Researcher: The nanobody covers a mostly helical, largely greasy face of its target, with acidic residues along one side. The target is an AraC-like DNA-binding protein from Actinomycetes, and the sequence shown may be only one domain of it. Both chains are numbered sequentially from their first residue.
Target sequence: MHEDPARRWTVAALAAEAGMSRAAFAARFTGLVGEPPLTYLTGWRMALGADLLRDTDMTVAAVARTVGYEDPFAFSVAFKRARGVSPSGWRRVR
Starting nanobody: QVQLVESGGGLVQAGGSLKVSCAASGRLFSYLAMAWFRQAPGKEREFVSGINAFGITKYADSVKGRFTISRDNTKNTVSLQMDSLKPEDTAVYYCAAAFRPFGDYNSASAYDYWGQGTQVTVSS
Which contacts does the starting design make?

Modeller: All of this is computed, the structures and the binding outcomes alike; nothing has been measured. In the model, the nanobody's CDR1 faces the target's acidic side: Arg27 forms a salt bridge with Asp55, Leu28 sits against Asp51 and Leu52, and Tyr31 covers Trp44, Ala47 and Leu48 while hydrogen-bonding to Asp51. From CDR2, Phe54 meets the target's Tyr40. CDR3 supplies the rest: Phe99 against Leu48, Leu52 and Thr66, Arg100 against Trp9, Pro101 against Trp9, Leu41 and Trp44, and Phe102 against Leu14 and Phe29. Asp104 lies near the target's Glu17, a pairing of like charges.

Researcher: Take Phe102 to Trp, in CDR3. Does the swap confer improved recognition of the target?

Modeller: Yes, recognition is predicted to improve, and Trp102 is carried forward. Phe102 touches the target's Leu14 and Phe29. Trp102 keeps Leu14, adds Trp9, Thr10 and Leu41, and hydrogen-bonds to the backbone of Trp9 and Thr10. Nearby, the binder's Asn52 and the backbone of Gly103 gain hydrogen bonds to Glu17. A likely reason is that Trp offers a larger aromatic surface and can also hydrogen-bond, which Phe's side chain cannot.

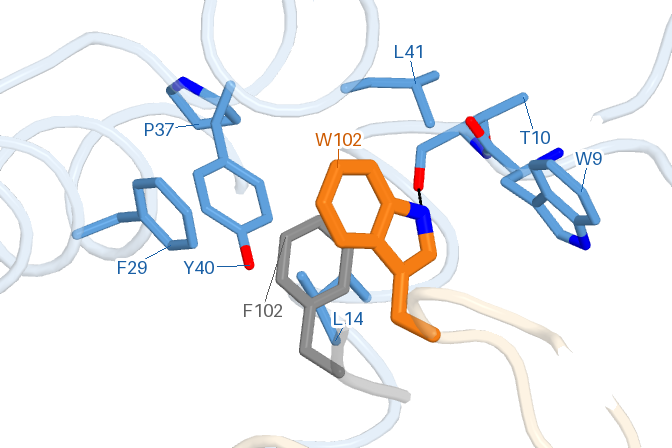
Phe102 to Trp in close-up, old side chain gray, new one orange and target residues blue, including Trp9, Leu14, Phe29 and Leu41. Each close-up shows one of several predicted models, with close polar atoms joined by dashes; only those that persist from model to model count as bonds in the text.

Researcher: Next is Phe54 to Leu, in CDR2. Which is expected to bind more strongly, this variant or the working design?

Modeller: The variant appears stronger in the predictions, so Leu54 joins Trp102. Phe54 now touches the target's Phe29 and Tyr40; Leu54 holds both and adds Val33. The binder's Phe99 gains Trp44 but loses Leu52, Trp102 gains Phe29, and the backbone of Pro101 gains a hydrogen bond to Tyr40. Asn52 gives up its hydrogen bond to Glu17. Perhaps the smaller greasy side chain suits this pocket better and lets its neighbours settle.

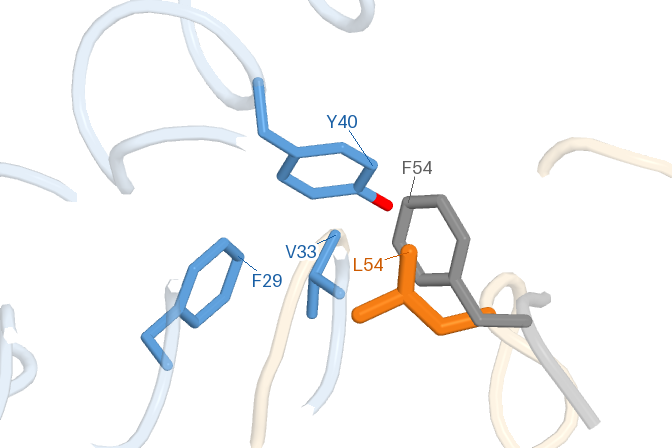
Phe54 to Leu near the target's Phe29, Val33 and Tyr40, with the old binder laid onto the new pose.

Researcher: In CDR3, Phe99 to Ser. Does it improve complementarity at the interface?

Modeller: No, binding is predicted to worsen, and by a large margin; Phe99 stays. In the working design it lies against the target's Trp44, Leu48 and Thr66. With Ser99 the model settles on no placement it can trust, so there are no new contacts to read. Ser is small and polar, and probably cannot replace that greasy aromatic contact.

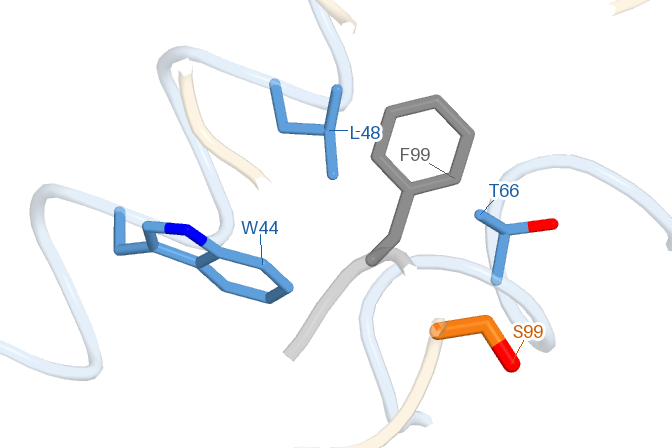
Phe99 to Ser near the target's Trp44, Leu48 and Thr66, with the variant laid onto the earlier design's pose.

Researcher: Moving to CDR1, Tyr31 to Phe removes only a hydroxyl. Does recognition of the target improve?

Modeller: No, recognition is predicted to worsen greatly, and Tyr31 is kept. It covers the target's Trp44, Ala47 and Leu48, and its side chain hydrogen-bonds to Asp51 and to the backbone of Ala47. Phe31 keeps the ring but can form neither hydrogen bond, which is the likeliest cost. The variant's pose is too uncertain to show what replaces them.

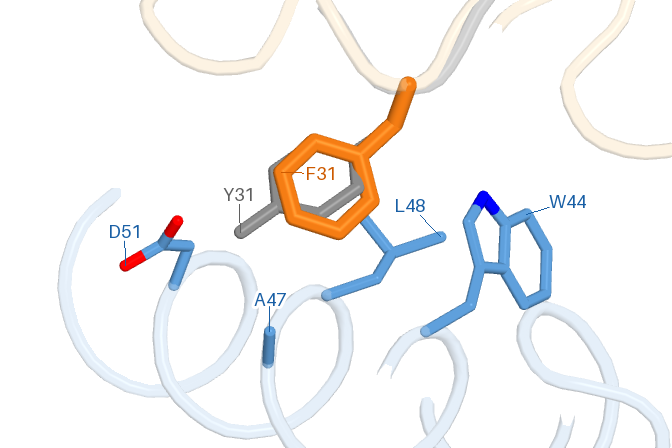
Tyr31 to Phe near the target's Trp44, Ala47, Leu48 and Asp51, with the variant laid onto the earlier design's pose.

Researcher: And Tyr31 to Glu, at the same CDR1 position? Rank it against the working design.

Modeller: The working design is predicted to bind much more strongly, so Tyr31 remains. The swap gives up the aromatic ring that covers Trp44, Ala47 and Leu48, and it puts a negative charge where Tyr31 hydrogen-bonds to the target's Asp51. Repulsion between the two acids is a plausible reason, though once again the model offers no dependable pose.

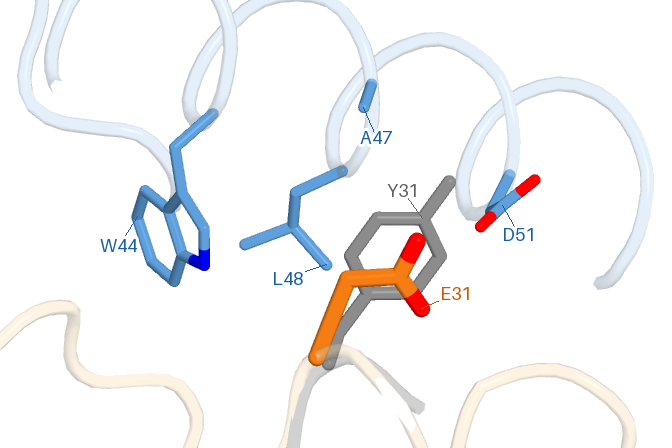
Tyr31 to Glu near the target's Trp44, Ala47, Leu48 and Asp51.

Researcher: Arg27 to Tyr, also in CDR1: does it improve complementarity?

Modeller: No, binding is predicted to worsen by a wide margin, and Arg27 stays. Its one listed contact is a salt bridge with the target's Asp55. Tyr27 carries no positive charge to answer that acid, which probably accounts for much of the loss. Where Tyr27 itself would sit is not predicted with confidence.

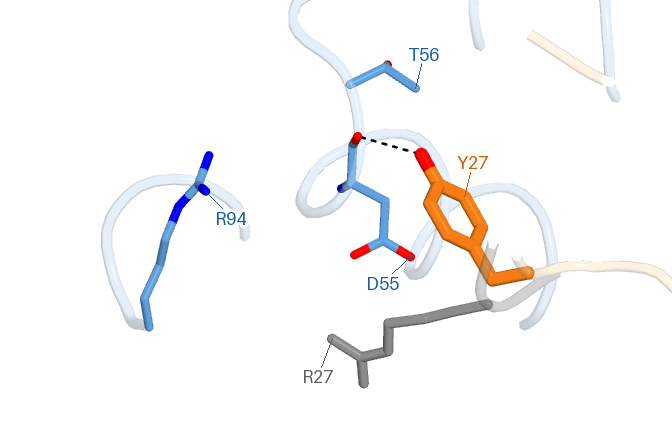
Arg27 to Tyr near the target's Asp55, Thr56 and Arg94.

Researcher: Now three swaps together: Lys58 to Asn in CDR2, with Tyr105 to Lys and Asn106 to Ile in CDR3. Does the set improve recognition?

Modeller: Yes, recognition is predicted to improve, and all three are carried forward. Yet none of these positions has a steady contact with the target, before or after. The one listed change is that the binder's Arg100 no longer sits close to the target's Arg7, which may ease some repulsion. That is a thin explanation, and nothing here shows which of the three swaps matters.

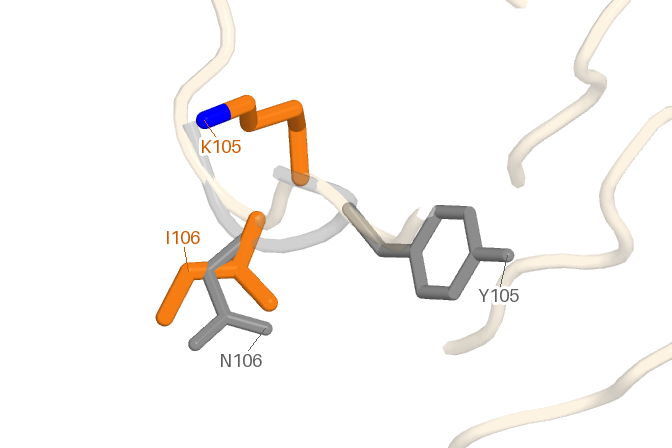
Tyr105 to Lys and Asn106 to Ile, with the old binder laid onto the new pose; no target residue is close enough to be drawn.

Researcher: Back to CDR3 with Phe99 to Leu, which stays greasy. Which ranks higher, the variant or the working design?

Modeller: The working design is predicted to be much the stronger, so Phe99 stays. Leu99 still meets the target's Leu48 but loses Trp44 and Thr66, while its backbone gains a hydrogen bond to Arg7. Leu is smaller than Phe and has no ring, so it probably fills this site less well.

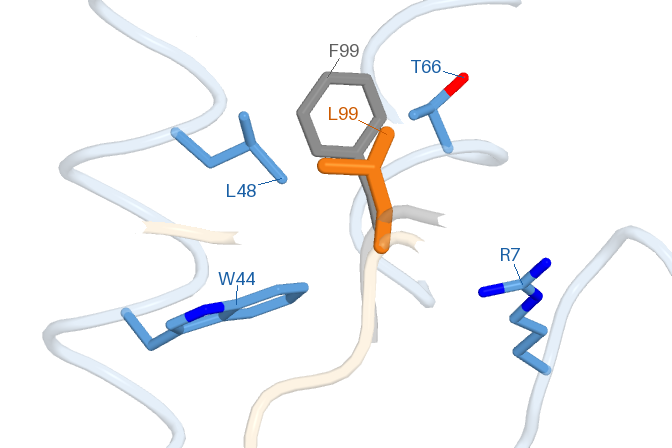
Phe99 to Leu near the target's Arg7, Trp44, Leu48 and Thr66.

Researcher: Ser107 to Asp, further along CDR3. Is complementarity any better?

Modeller: No, binding is predicted to be essentially unchanged, and the working design keeps Ser107. Neither side chain has a steady contact with the target, which fits a swap of little consequence.

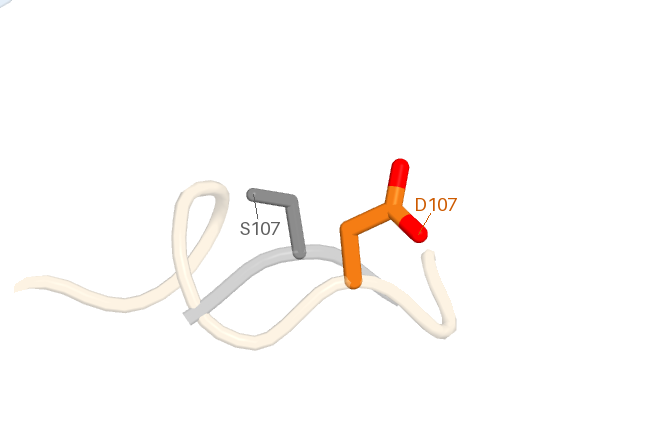
Ser107 to Asp; no target residue is close enough to be drawn.

Researcher: Leu54 to Phe restores the original CDR2 residue, now alongside the later swaps. Does it improve recognition?

Modeller: No, recognition is predicted to worsen greatly, and Leu54 stays. The contacts don't explain the size of the drop: Phe54 touches the same target residues as Leu54, namely Phe29, Val33 and Tyr40. The bulkier ring may fit less comfortably among them, but that is a guess. The direction does agree with the earlier swap from Phe to Leu.

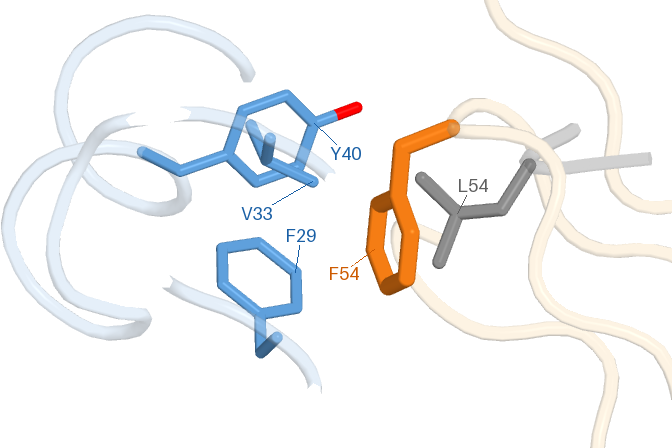
Leu54 to Phe near the target's Phe29, Val33 and Tyr40.

Researcher: Arg27 to Gly, in CDR1, takes the side chain away altogether. How does it rank?

Modeller: The working design is predicted to bind far more strongly, and Arg27 is retained. Gly27 has no steady contact with the target, so the salt bridge with Asp55 is gone. The binder's Trp102 also loses its contact with Trp9. As with Tyr27, the missing positive charge is the simplest explanation.

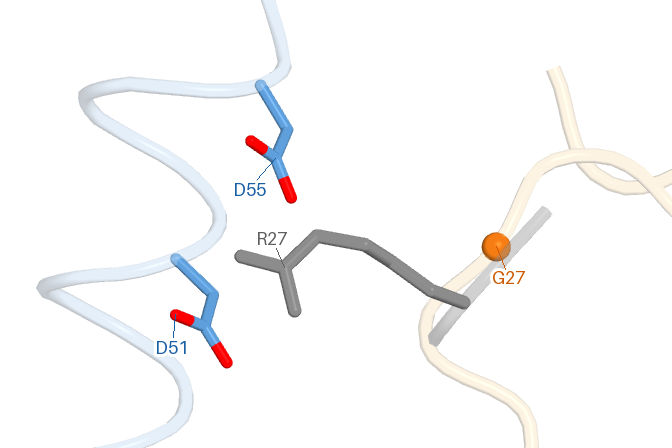
Arg27 to Gly near the target's Asp51 and Asp55.

Researcher: Pro101 to Met, in the middle of the CDR3 contacts. Does complementarity improve?

Modeller: No, binding is predicted to worsen sharply, so Pro101 stays. It touches the target's Trp9, Leu41 and Trp44, and its backbone hydrogen-bonds to Tyr40. Met101 keeps Leu41 and Trp44 and reaches Phe29 and Tyr40, but loses Trp9 and that hydrogen bond. Its neighbours suffer too: Leu54 loses Val33, Phe99 loses Trp44, Trp102 loses Trp9, and Arg100 ends up near the target's Arg8, a like charge. Met is longer and more flexible than Pro, which may be what disturbs the loop.

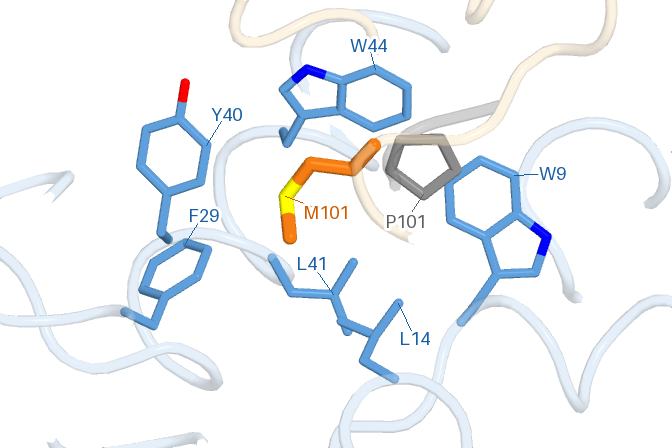
Pro101 to Met near the target's Trp9, Leu14, Phe29, Tyr40, Leu41 and Trp44.

Researcher: Trp102 to Phe returns that CDR3 position to its starting residue. Does recognition improve?

Modeller: No, recognition is predicted to worsen by a large margin, and Trp102 stays. In the working design it spans the target's Trp9, Leu14, Phe29, Pro37, Tyr40 and Leu41. Phe102 keeps only Leu14, Phe29 and Tyr40. The smaller ring most likely covers too little of this greasy surface.

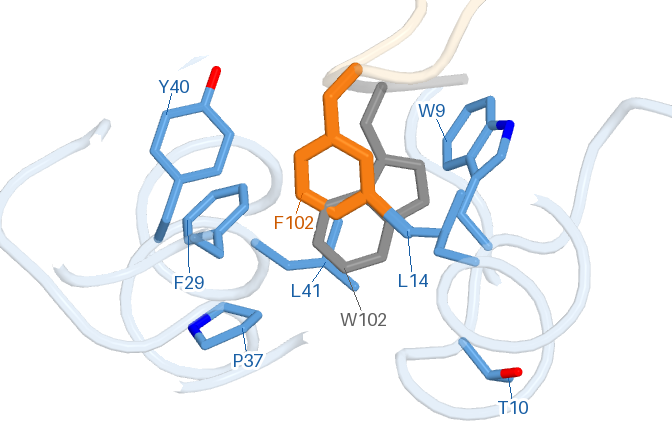
Trp102 to Phe near the target's Trp9, Thr10, Leu14, Phe29, Pro37, Tyr40 and Leu41.

Researcher: Another set: Met34 to Ile in CDR1, with Phe99 to Leu and Asp104 to Asn in CDR3. Which is stronger, this variant or the working design?

Modeller: Neither; they are predicted to be about equal, and the working design stays as it is. Positions 34 and 104 have no steady contact with the target before or after. Leu99 loses Thr66 but keeps Trp44 and Leu48, whereas Leu99 on its own loses Trp44 as well. So the companion swaps seem to offset the cost of Leu99, though the contacts don't show how, or which one does it.

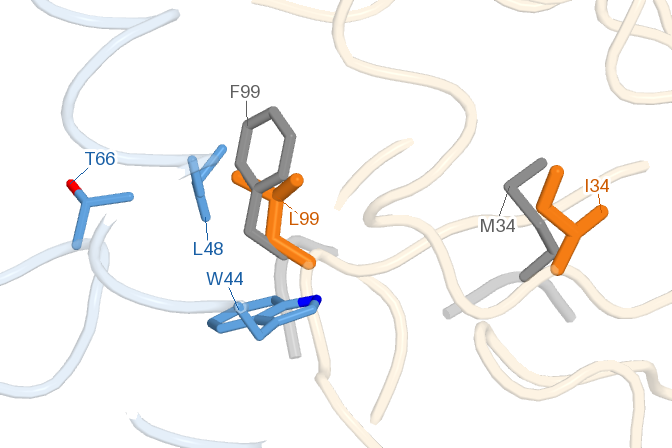
Phe99 to Leu and Met34 to Ile, with the target's Trp44, Leu48 and Thr66.

Researcher: One more set: Leu54 to Phe in CDR2, with Trp102 to Thr and Lys105 to Arg in CDR3. Is complementarity improved?

Modeller: No, binding is predicted to worsen greatly, and none of the three is kept. The whole pose shifts. Thr102 touches only Leu14 and hydrogen-bonds to the backbone of Arg8, in place of Trp102's broad contact. Phe54 now meets Leu14, Tyr40 and Trp44, Phe99 loses Trp44, and Pro101 loses its backbone hydrogen bond to Tyr40. Arg105 does gain a salt bridge with the target's Glu17, but evidently not enough to compensate. Losing the large aromatic at 102 is a likely contributor, though the set can't be split into separate costs.

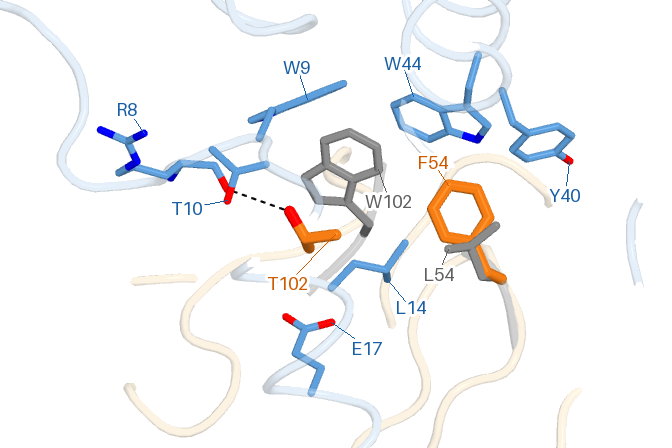
Trp102 to Thr and Leu54 to Phe, with the old binder laid onto the new pose and target residues including Arg8, Leu14, Glu17, Tyr40 and Trp44.

Researcher: Ala53 to Trp, in CDR2 beside Leu54. Does recognition improve?

Modeller: No, recognition is predicted to worsen greatly, so Ala53 stays. Ala53 makes only marginal contact with the target's Tyr40. Trp is far larger, and there may be no room for it here; the model finds no convincing pose that would settle the matter.

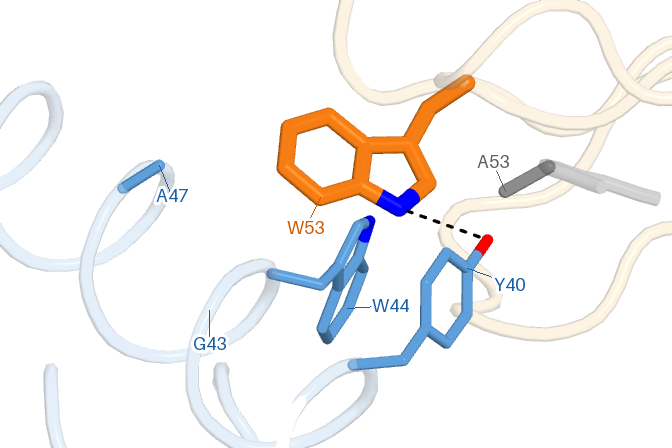
Ala53 to Trp near the target's Tyr40, Gly43, Trp44 and Ala47.

Researcher: Where does that leave the working design?

Modeller: It is the best of the series, carrying Trp102, Leu54, Asn58, Lys105 and Ile106. It is predicted to bind far better than the starting nanobody, through an interface modelled with moderate confidence.
Final nanobody: QVQLVESGGGLVQAGGSLKVSCAASGRLFSYLAMAWFRQAPGKEREFVSGINALGITNYADSVKGRFTISRDNTKNTVSLQMDSLKPEDTAVYYCAAAFRPWGDKISASAYDYWGQGTQVTVSS

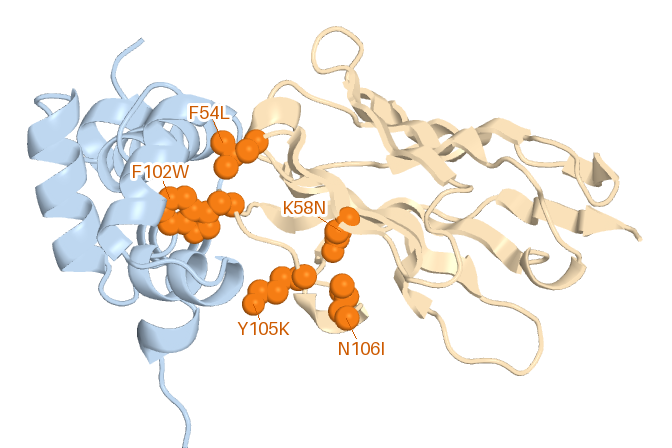
The whole final complex, target pale blue and binder pale orange, with the side chains that differ from the start as orange spheres.

Researcher: So what does this target want from a binder?

Modeller: The predictions favor a greasy, aromatic centre with a precise polar edge. At 102 they favor Trp, whose broad surface spans the target from Trp9 to Leu41; Phe is predicted to be much weaker. At 54 they favor Leu over Phe beside Phe29, Val33 and Tyr40. At 99, Phe suits Trp44, Leu48 and Thr66; Ser or Leu alone costs a great deal, although Leu is tolerated alongside Ile34 and Asn104. Pro101 is preferred to Met.

At the edge, position 27 needs the positive charge of Arg to meet Asp55, since both Tyr and Gly fail in the predictions. Position 31 needs Tyr's ring and hydroxyl together: Phe lacks one, Glu the other, and Glu also brings a negative charge towards Asp51.

What to avoid is a bulky Trp at 53, a small polar residue at 99, or an acid facing the target's acids. Away from the contacts, Ser107 and Asp107 look equivalent, while Asn58, Lys105 and Ile106 are favored only as a set, for reasons the contacts leave open.